# Mutating an antibody Fv against a Geoglobus UPF0033 protein

The starting design was an antibody Fv set against a helix and neighbouring strands of a UPF0033 domain-containing protein from Geoglobus. All structures and binding effects here are model predictions, and experiments might show otherwise.

Target sequence: MRVIDLRGQKCMNHILKLEKEFRDAGEVFAAITDDESAIYDIPVWASSKGIEILEIRREGGLLKFLMRK

Starting design: VH: QVQLQESGPGLVKPSETLSLTCTVSGGSISNYDWSWIRQPPGKGLEWIGYIAYSGGTIYNPSLKSRVTISVDTSKKQFSLKLSSVTAADTAVYYCARLDRSRRIFALDIWGQGTMVTVSS VL: QSALTQPASVSGSPGQSITISCTGTSSNVGGIYGVSWYQQHPGKAPKFMIYDVSRRPSGVSNRFSGSKSGNTASLTISGLQAEDEADYYCSSASNSIRLAFGGGTKLTVL

Computed backbone of the complex, before any changes:
């Protein structure tokens, strides 16, 4: 399973990186980020792409998103 | 003071499209999400959907095939269209601001509501 | 039906405390988006009372407090007053950021 590392990205940059990299990911993939704004931005992006969010976890300072194309 | 005001026809015929507009005054339409909620007479609140300030839409799955929410930032308005209405769509319709900045994710400002009756 | 379960009604006497429950799932109430509460008097729009489980907006009395344990959120109203008689709704977002409301609770002050 591909894990897209968004740590160090801020605001729209984490969405731009997701947009660039998710196409090469498999049907199920994950993203991790240290930016709390992603709690809203990633789900909105996923909805616009028809991507299902299967799970969101908060561990320490990270948000982890499990997604299905 | 930010205020929301619903407008549109109070009576809609079955099978037609319900169309409502919410006007935002006294504040910015940017950086917020804009939601529609309805309440059938004597019943509870039902979330219809919202449009994110980025342009993405999120809809209640039970209505998604019939619902379109859009925003006109130049007019400070957002709108609801609900197609193929029946008597079950009779309700008070509210517009509301969804504030998702940081940890709010709640409907912090509501319009006064407008009654829409679906009847022949 | 409503995605979140609330009791249909609760009652209390002036000066008492009451608690209204809101039960959902690990993907909404038990998840990371928090819980909000709304008060609605007859014929009026809902009023924003609590967000992020336990936070109060400016202008909301500290008699209103919120909490959560597991998949159940609670609204507690202390020092009940006649004007607290209203319908109360909880709301939470799911992992898909879809909002849901509870079925509502009618509070009667006797």
């Amino acid at each position: 399973m591909r894990v897209i590392d968004l740590r160090g990205q801020k605001c729209m940059n984490h969405i731009l990186k997701l947009e660039k990299e998710f196409r090469d990911a498999g049907e199920v993939f994950a993203a991790i980020t240290d930016d709390e704004s992603a709690i809203y931005d990633i789900p909105v992006w996923a909805s616009s792409k028809g991507i299902e969010i299967l799970e969101i976890r908060r561990e320490g300072g990270l948000l982890k998103f499990l997604m299905r194309k | 003071q930010v205020q929301l005001q619903e407008s549109g026809p109070g009576l809609v015929k079955p099978s037609e499209t319900l169309s409502l507009t919410c006007t935002v005054s006294g504040g910015s339409i940017s950086n917020y999400d804009w939601s529609w909620i309805r309440q059938p007479p004597g019943k509870g609140l039902e979330w219809i959907g919202y449009i994110a300030y980025s342009g993405g839409t999120i809809y209640n799955p039970s209505l998604k095939s019939r619902v379109t929410i859009s925003v006109d930032t130049s007019k400070k308005q957002f709108s609801l269209k609900l197609s193929s209405v029946t008597a079950a769509d009779t309700a008070v319709y509210y517009c509301a601001r969804l504030d998702r900045s940081r940890r709010i994710f709640a409907l912090d400002i509501w319009g006064q509501g407008t009654m829409v009756t679906v009847s022949s | 039906q409503s995605a979140l379960t609330q009791p249909a009604s609760v009652s209390g006497s002036p000066g008492q405390s009451i608690t209204i429950s809101c039960t959902g799932t690990s993907s909404n109430v038990g998840g990371i988006y928090g819980v909000s509460w709304y008060q609605q008097h007859p014929g009026k729009a809902p009023k924003f009372m609590i967000y992020d489980v336990s936070r109060r907006p400016s202008g909301v009395s500290n008699r209103f407090s919120g909490s959560k344990s597991g998949n159940t959120a609670s609204l507690t109203i202390s020092g009940l007053q006649a004007e607290d008689e209203a319908d109360y709704y909880c709301s939470s977002a799911s992992n898909s950021i879809r909002l849901a409301f509870g079925g509502g609770t009618k509070l009667t002050v006797l």

Numbering runs sequentially along each chain, not by an antibody scheme. In CDR-H3, heavy Arg100, Arg102 and Phe105 gathered around target Tyr40, while heavy Arg100 and Arg103 formed salt bridges with target Asp41 and Glu36, respectively. CDR-H2 met target Val44 and Ser47. The light chain covered a hydrophobic patch running from target Ile39, Pro43 and Val44 on the helix to Ile56 on a strand.

## 1. Heavy R100V

Heavy Arg100 lay against target Tyr40 and paired with Asp41. Shortening it to valine was predicted to strengthen binding, and this became the baseline. Valine gave up the salt bridge but still touched Tyr40, now joined by heavy Tyr53 and a hydrogen-bonding heavy Asp33. The smaller side chain may have made room for these neighbours.

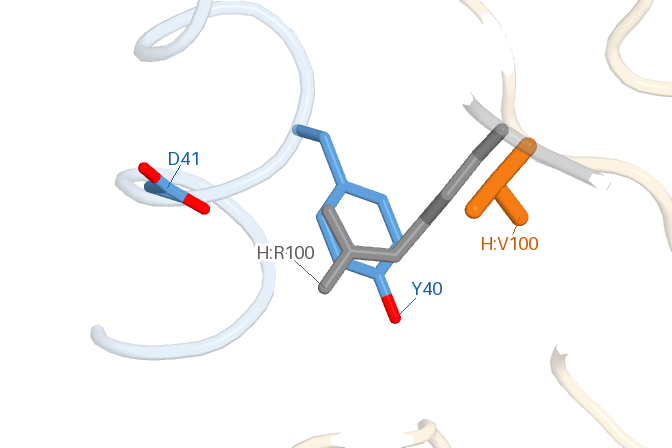
Heavy R100V beside target Tyr40 and Asp41, with the old side chain gray, the new one orange and target residues blue. Throughout, dashed lines are the polar contacts of just the one model drawn; the discussion ignores those that don't recur across predictions.

## 2. Heavy I104Y and light N95Y

Heavy Ile104 had no lasting target contact, while light Asn95 in CDR-L3 touched target Ile53 and Ile56. With tyrosine at both positions, the design was more likely to bind, by the model, and both mutations were kept. Heavy Tyr104 stayed unengaged and heavy Asp33 lost its packing against target Tyr40, but light Tyr95 spread across target Ile53, Leu54, Glu55 and Ile56. A broad ring plausibly suits this strand, though neither mutation was tested alone.

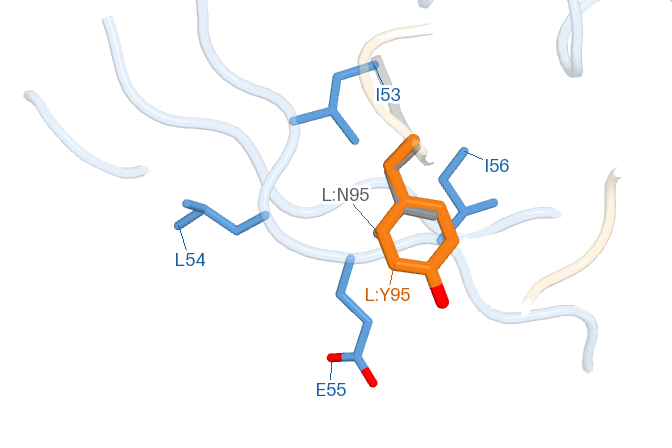
Light N95Y beside target Ile53, Leu54, Glu55 and Ile56.

## 3. Light Y33D and Y95Q

Light Tyr33 in CDR-L1 hydrogen-bonded to the backbone of target Ile39 and rested against Ile39 and Ile56; light Tyr95 covered the strand. Replacing both was predicted to weaken binding sharply, so the baseline stood. The model could not place the variant reliably. Trading rings for smaller polar groups probably left the hydrophobic patch poorly covered.

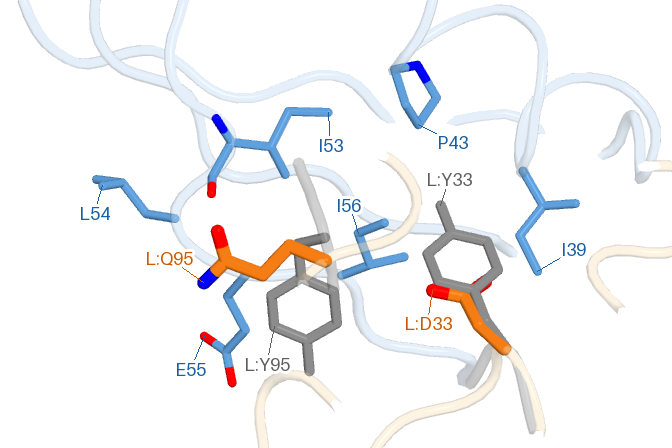
Light Y33D and Y95Q, laid onto the earlier pose, near target Ile39, Pro43 and the Ile53–Ile56 strand.

## 4. Heavy Y53F

Heavy Tyr53 in CDR-H2 touched target Tyr40. Removing its hydroxyl left predicted binding about the same, and tyrosine was retained. Phenylalanine made no persistent target contact, suggesting that this contact contributed little.

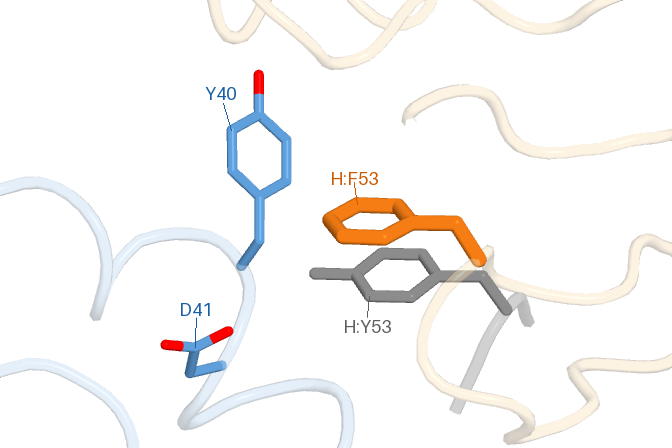
Heavy Y53F near target Tyr40 and Asp41.

## 5. Heavy F105Y and light I97F

Heavy Phe105 leaned on target Tyr40, and light Ile97 in CDR-L3 sat against target Pro43 and Val44. Enlarging both made the design far less likely to bind, by the model, and neither mutation was kept. No dependable pose emerged. Crowding against the helix is a possible cause, but either mutation could have been responsible.

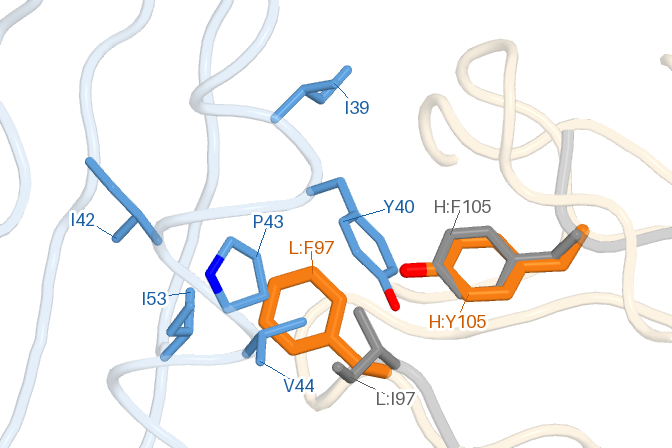
Light I97F and heavy F105Y, laid onto the earlier pose, near target Ile39, Tyr40, Pro43 and Val44.

## 6. Light I32V and S96N

Light Ile32 in CDR-L1 touched target Ile39 and Ile56, whereas light Ser96 had no regular partner. Together the mutations were predicted to strengthen binding, and both entered the baseline. Valine reached the same isoleucines and asparagine gained no stable contact, so the contacts did not explain the improvement.

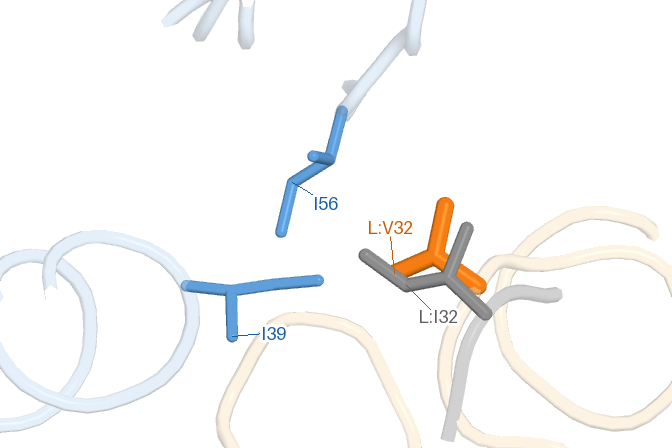
Light I32V beside target Ile39 and Ile56.

## 7. Heavy V100R

Heavy Val100 rested against target Tyr40. Restoring arginine made the design less likely to bind, by the model, so valine stayed. Arginine touched Tyr40 without recovering the salt bridge to target Asp41, and heavy Tyr53 lost its Tyr40 contact. Here the longer side chain may have disturbed its neighbours without any compensating charge pair.

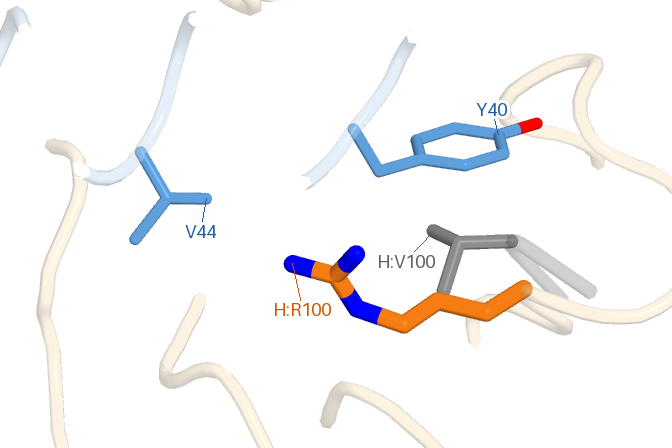
Heavy V100R near target Tyr40 and Val44.

## 8. Heavy L98N

Heavy Leu98, at the base of CDR-H3, made no sustained target contact. Asparagine there was predicted to strengthen binding and was carried forward. It also stayed clear of the target, but the loop's contacts changed: heavy Arg102 settled against target Tyr40, heavy Arg103 moved its packing from target Ile39 to Glu36, and heavy Val100 left Tyr40. The benefit probably came indirectly, through the shape of the loop.

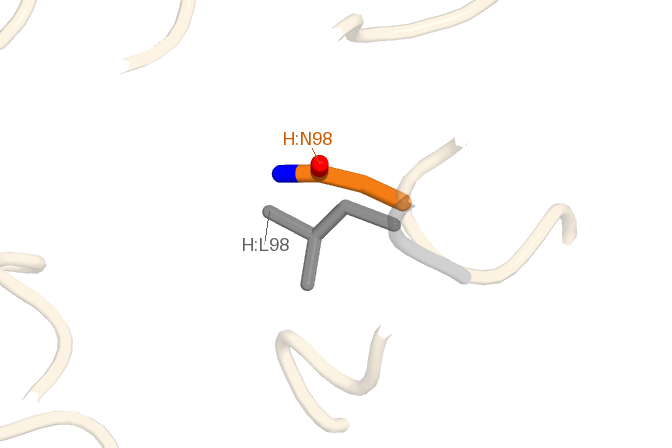
Heavy L98N, with no target residue close enough to be drawn.

## 9. Light I97V

Light Ile97 contacted target Pro43 and Val44. Trimming it to valine was predicted to weaken binding greatly, and the baseline was unchanged. Valine touched the same residues, and heavy Tyr53 even gained a hydrogen bond to target Asp41. The contacts did not account for so large a loss, although valine may have filled the space less snugly.

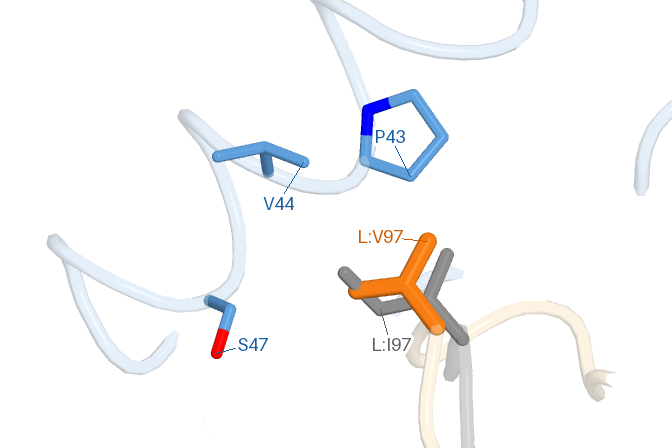
Light I97V beside target Pro43, Val44 and Ser47.

## 10. Heavy V100R and light I97V

Heavy Val100 no longer touched the target consistently, while light Ile97 met target Pro43 and Val44. The double mutant was less likely to bind, by the model, and was dropped. Light Val97 held only Pro43, with heavy Ile58 taking up Val44. Heavy Arg100 reached target Tyr40 and paired with Asp41, while heavy Asp33 and Tyr53 left Tyr40. The loss was milder than with light I97V alone, so arginine may have partly compensated.

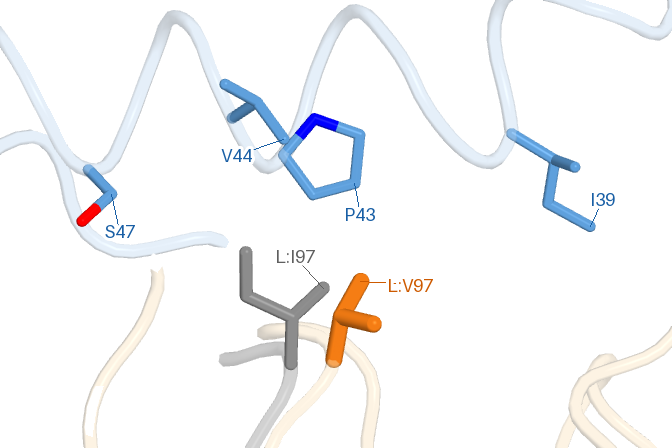
Light I97V near target Ile39, Pro43, Val44 and Ser47.

## 11. Heavy R103S

Heavy Arg103 lay along target Glu36. With serine in its place, the design was much less likely to bind, by the model, so arginine remained. Serine made no lasting contact, and heavy Arg102 left target Tyr40, although heavy Val100 and Tyr104 moved onto that ring. A long, positive side chain seemed to suit the acidic start of the helix.

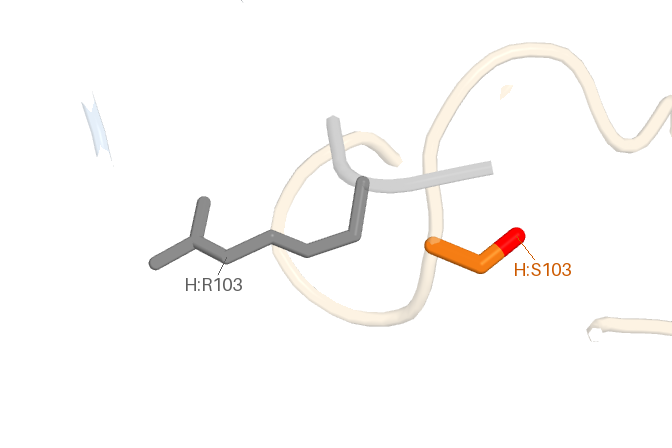
Heavy R103S, with the old binder laid onto the new pose and no target residue near enough to be drawn.

## 12. Heavy V100R and R103S

Heavy Val100 had no stable partner, and heavy Arg103 touched target Glu36. Moving the arginine from one position to the other was predicted to weaken binding severely, and the baseline held. The pose shifted: heavy Arg100 met target Tyr40 and Asp41, heavy Ser103 made a backbone hydrogen bond with target Arg58, and heavy Asp33, Tyr53 and Arg102 lost Tyr40 contacts. A salt bridge to Asp41 apparently could not replace heavy Arg103.

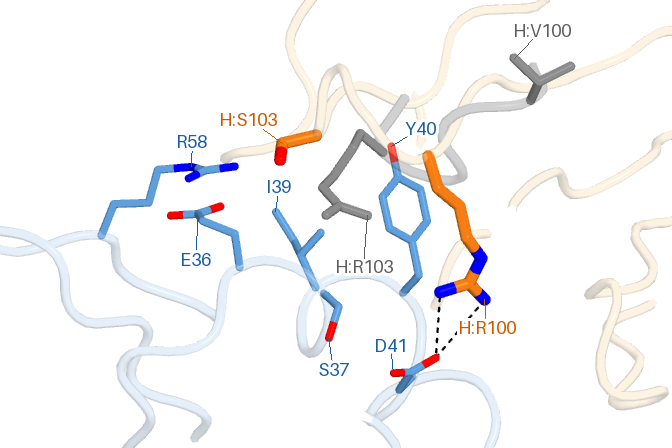
Heavy R103S and V100R near target Glu36, Tyr40, Asp41 and Arg58.

## 13. Light I97W

Light Ile97, lying against target Pro43 and Val44, was replaced with tryptophan. The variant was far less likely to bind, by the model, and was set aside. Its placement on the target was uncertain, perhaps because the indole was too bulky for a site that fitted isoleucine.

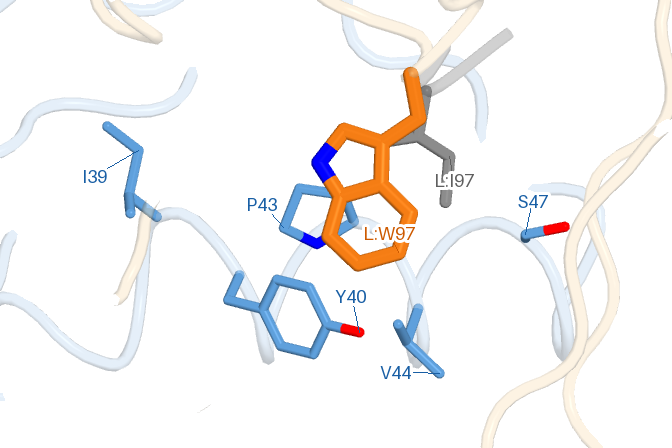
Light I97W near target Ile39, Tyr40, Pro43, Val44 and Ser47.

## 14. Light I97M

Methionine offered a flexible alternative to light Ile97 at target Pro43 and Val44. It was predicted to weaken binding greatly, so isoleucine stayed. Methionine kept Pro43 but exchanged Val44 for target Tyr40, and heavy Tyr53 gained a hydrogen bond to target Asp41. Taken with valine and tryptophan, this suggested that the site needed isoleucine's particular size and branching as well as its hydrophobicity.

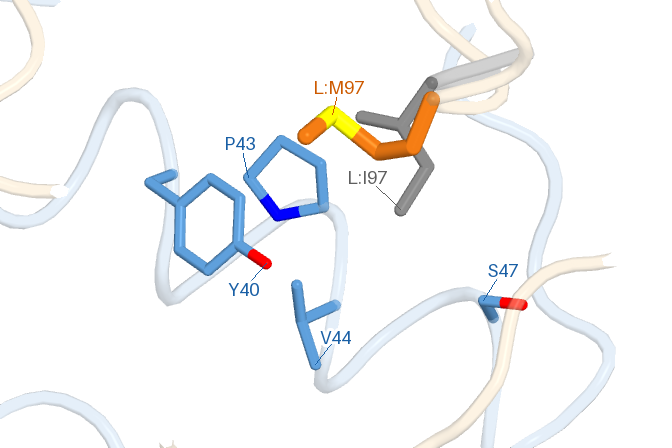
Light I97M beside target Tyr40, Pro43, Val44 and Ser47.

## 15. Heavy D33R and R103N

Heavy Asp33 in CDR-H1 touched and hydrogen-bonded to target Tyr40, while heavy Arg103 met target Glu36. Changing both left the design much less likely to bind, by the model, and neither mutation was retained. Heavy Arg33 only grazed Tyr40, heavy Asn103 merely brushed target Glu36, Tyr40 and Arg58, and heavy Tyr53 and Arg102 left Tyr40. Both sites appeared to loosen, so the loss could not be assigned to one mutation.

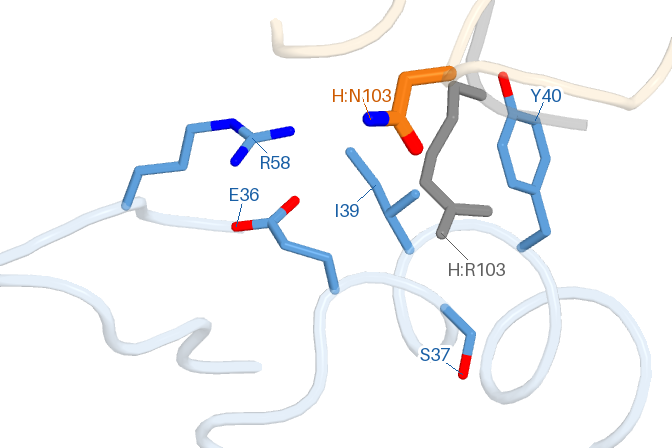
Heavy R103N near target Glu36, Ile39, Tyr40 and Arg58.

## 16. Heavy D33Q

Heavy Asp33, with its hydrogen bond to target Tyr40, was next changed alone. Glutamine was predicted to weaken binding sharply and was discarded. It touched Tyr40 without the hydrogen bond. Heavy Tyr53 and Arg102 left that ring and light Ile97 lost target Val44, though heavy Ile58 and Val100 gained contacts. The short, charged aspartate may have organised this part of the interface in a way the longer amide could not.

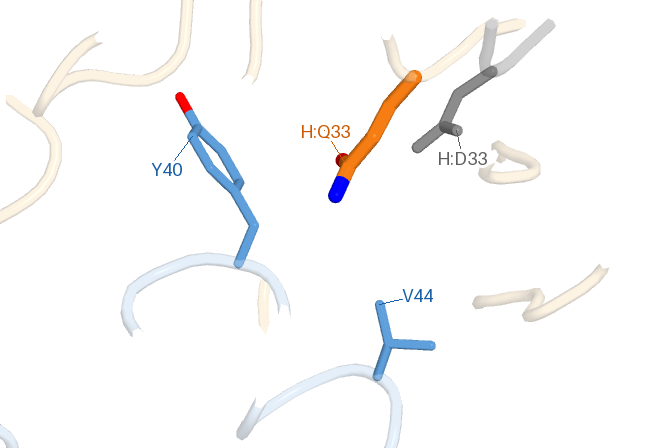
Heavy D33Q near target Tyr40 and Val44.

## 17. Heavy R102G and light Y95N

Heavy Arg102 rested against target Tyr40, and light Tyr95 spanned the target strand from Ile53 to Ile56. The pair of mutations was predicted to weaken binding, leaving the baseline in place. Glycine made no steady contact, and asparagine reached only Ile53 and Ile56. Reduced coverage at either site could explain the loss.

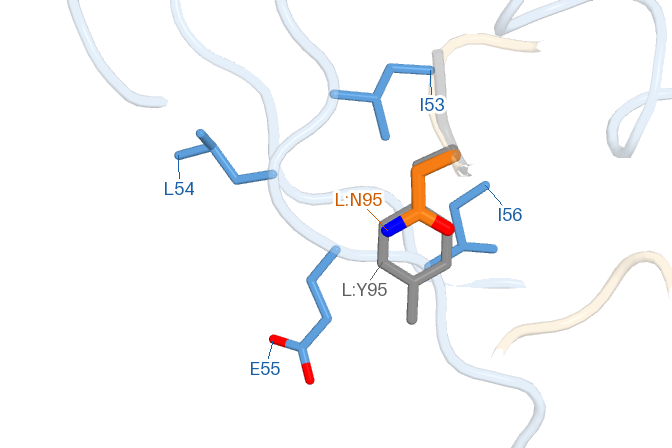
Light Y95N beside target Ile53, Leu54, Glu55 and Ile56.

## 18. Heavy V100R and light S94D

Neither heavy Val100 nor light Ser94 in CDR-L3 held a regular target contact. With both mutated, the design was more likely to bind, by the model, and became the baseline. Heavy Arg100 lay against target Tyr40 and paired with Asp41, while heavy Arg103 formed a salt bridge with target Glu36 despite the like charge of target Arg58 nearby. Heavy Ile58 gained target Val44, and heavy Asp33 and Tyr53 left Tyr40.

Light Asp94 stayed off the target. The salt bridges may have helped, but arginine alone was never tried on this baseline, so neither mutation could take the credit.

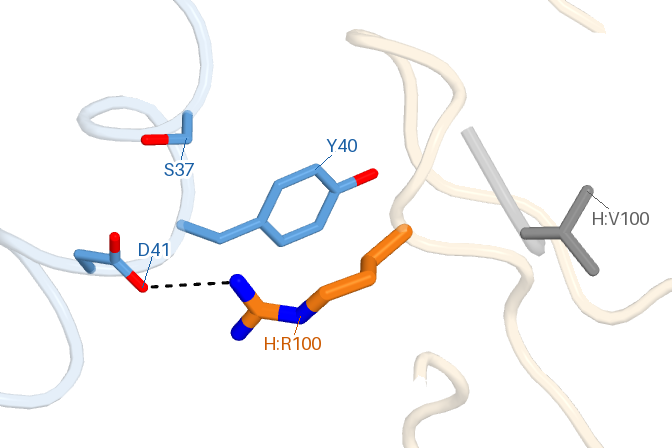
Heavy V100R near target Ser37, Tyr40 and Asp41, with the old binder laid onto the new pose.

## The resulting design

The design from trial 18 was the best overall, with a confidently modelled interface and much stronger predicted binding than the start. It carried heavy L98N and I104Y and light I32V, S94D, N95Y and S96N, with heavy Arg100 restored. In this model, heavy Tyr104 made a backbone hydrogen bond with target Tyr40, light Asn96 and Arg98 engaged target Glu52, and light Ile97 touched target Tyr40 and Pro43.

Final design: VH: QVQLQESGPGLVKPSETLSLTCTVSGGSISNYDWSWIRQPPGKGLEWIGYIAYSGGTIYNPSLKSRVTISVDTSKKQFSLKLSSVTAADTAVYYCARNDRSRRYFALDIWGQGTMVTVSS VL: QSALTQPASVSGSPGQSITISCTGTSSNVGGVYGVSWYQQHPGKAPKFMIYDVSRRPSGVSNRFSGSKSGNTASLTISGLQAEDEADYYCSSADYNIRLAFGGGTKLTVL

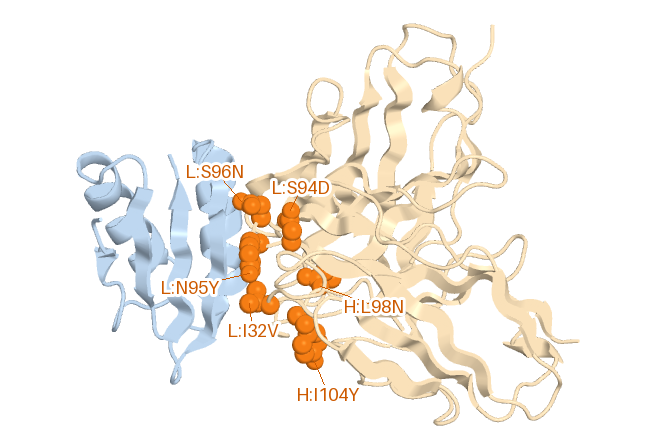
The whole final complex, with the target pale blue, the binder pale orange and side chains that differ from the start as orange spheres.

## What this target wants

The predictions favored hydrophobic cover where the target's helix meets its strands: isoleucine at light 97 against Pro43, a small branched residue at light 32 and tyrosine at light 33 over Ile39 and Ile56, and tyrosine at light 95 along Ile53 to Ile56. The support for these tyrosines came from paired mutations.

Around target Glu36, Tyr40 and Asp41, they favored arginine at heavy 103 and aspartate at heavy 33, although that aspartate made no direct contact in the final model. Arginine at heavy 100 depended on its surroundings, and its salt bridge alone did not ensure better predicted binding. Asparagine at heavy 98 helped without touching the target.

The model argued against making light Ile97 smaller, bulkier or unbranched, shortening heavy Arg103, replacing heavy Asp33 with a longer side chain, or exchanging both light-chain tyrosines for smaller polar residues.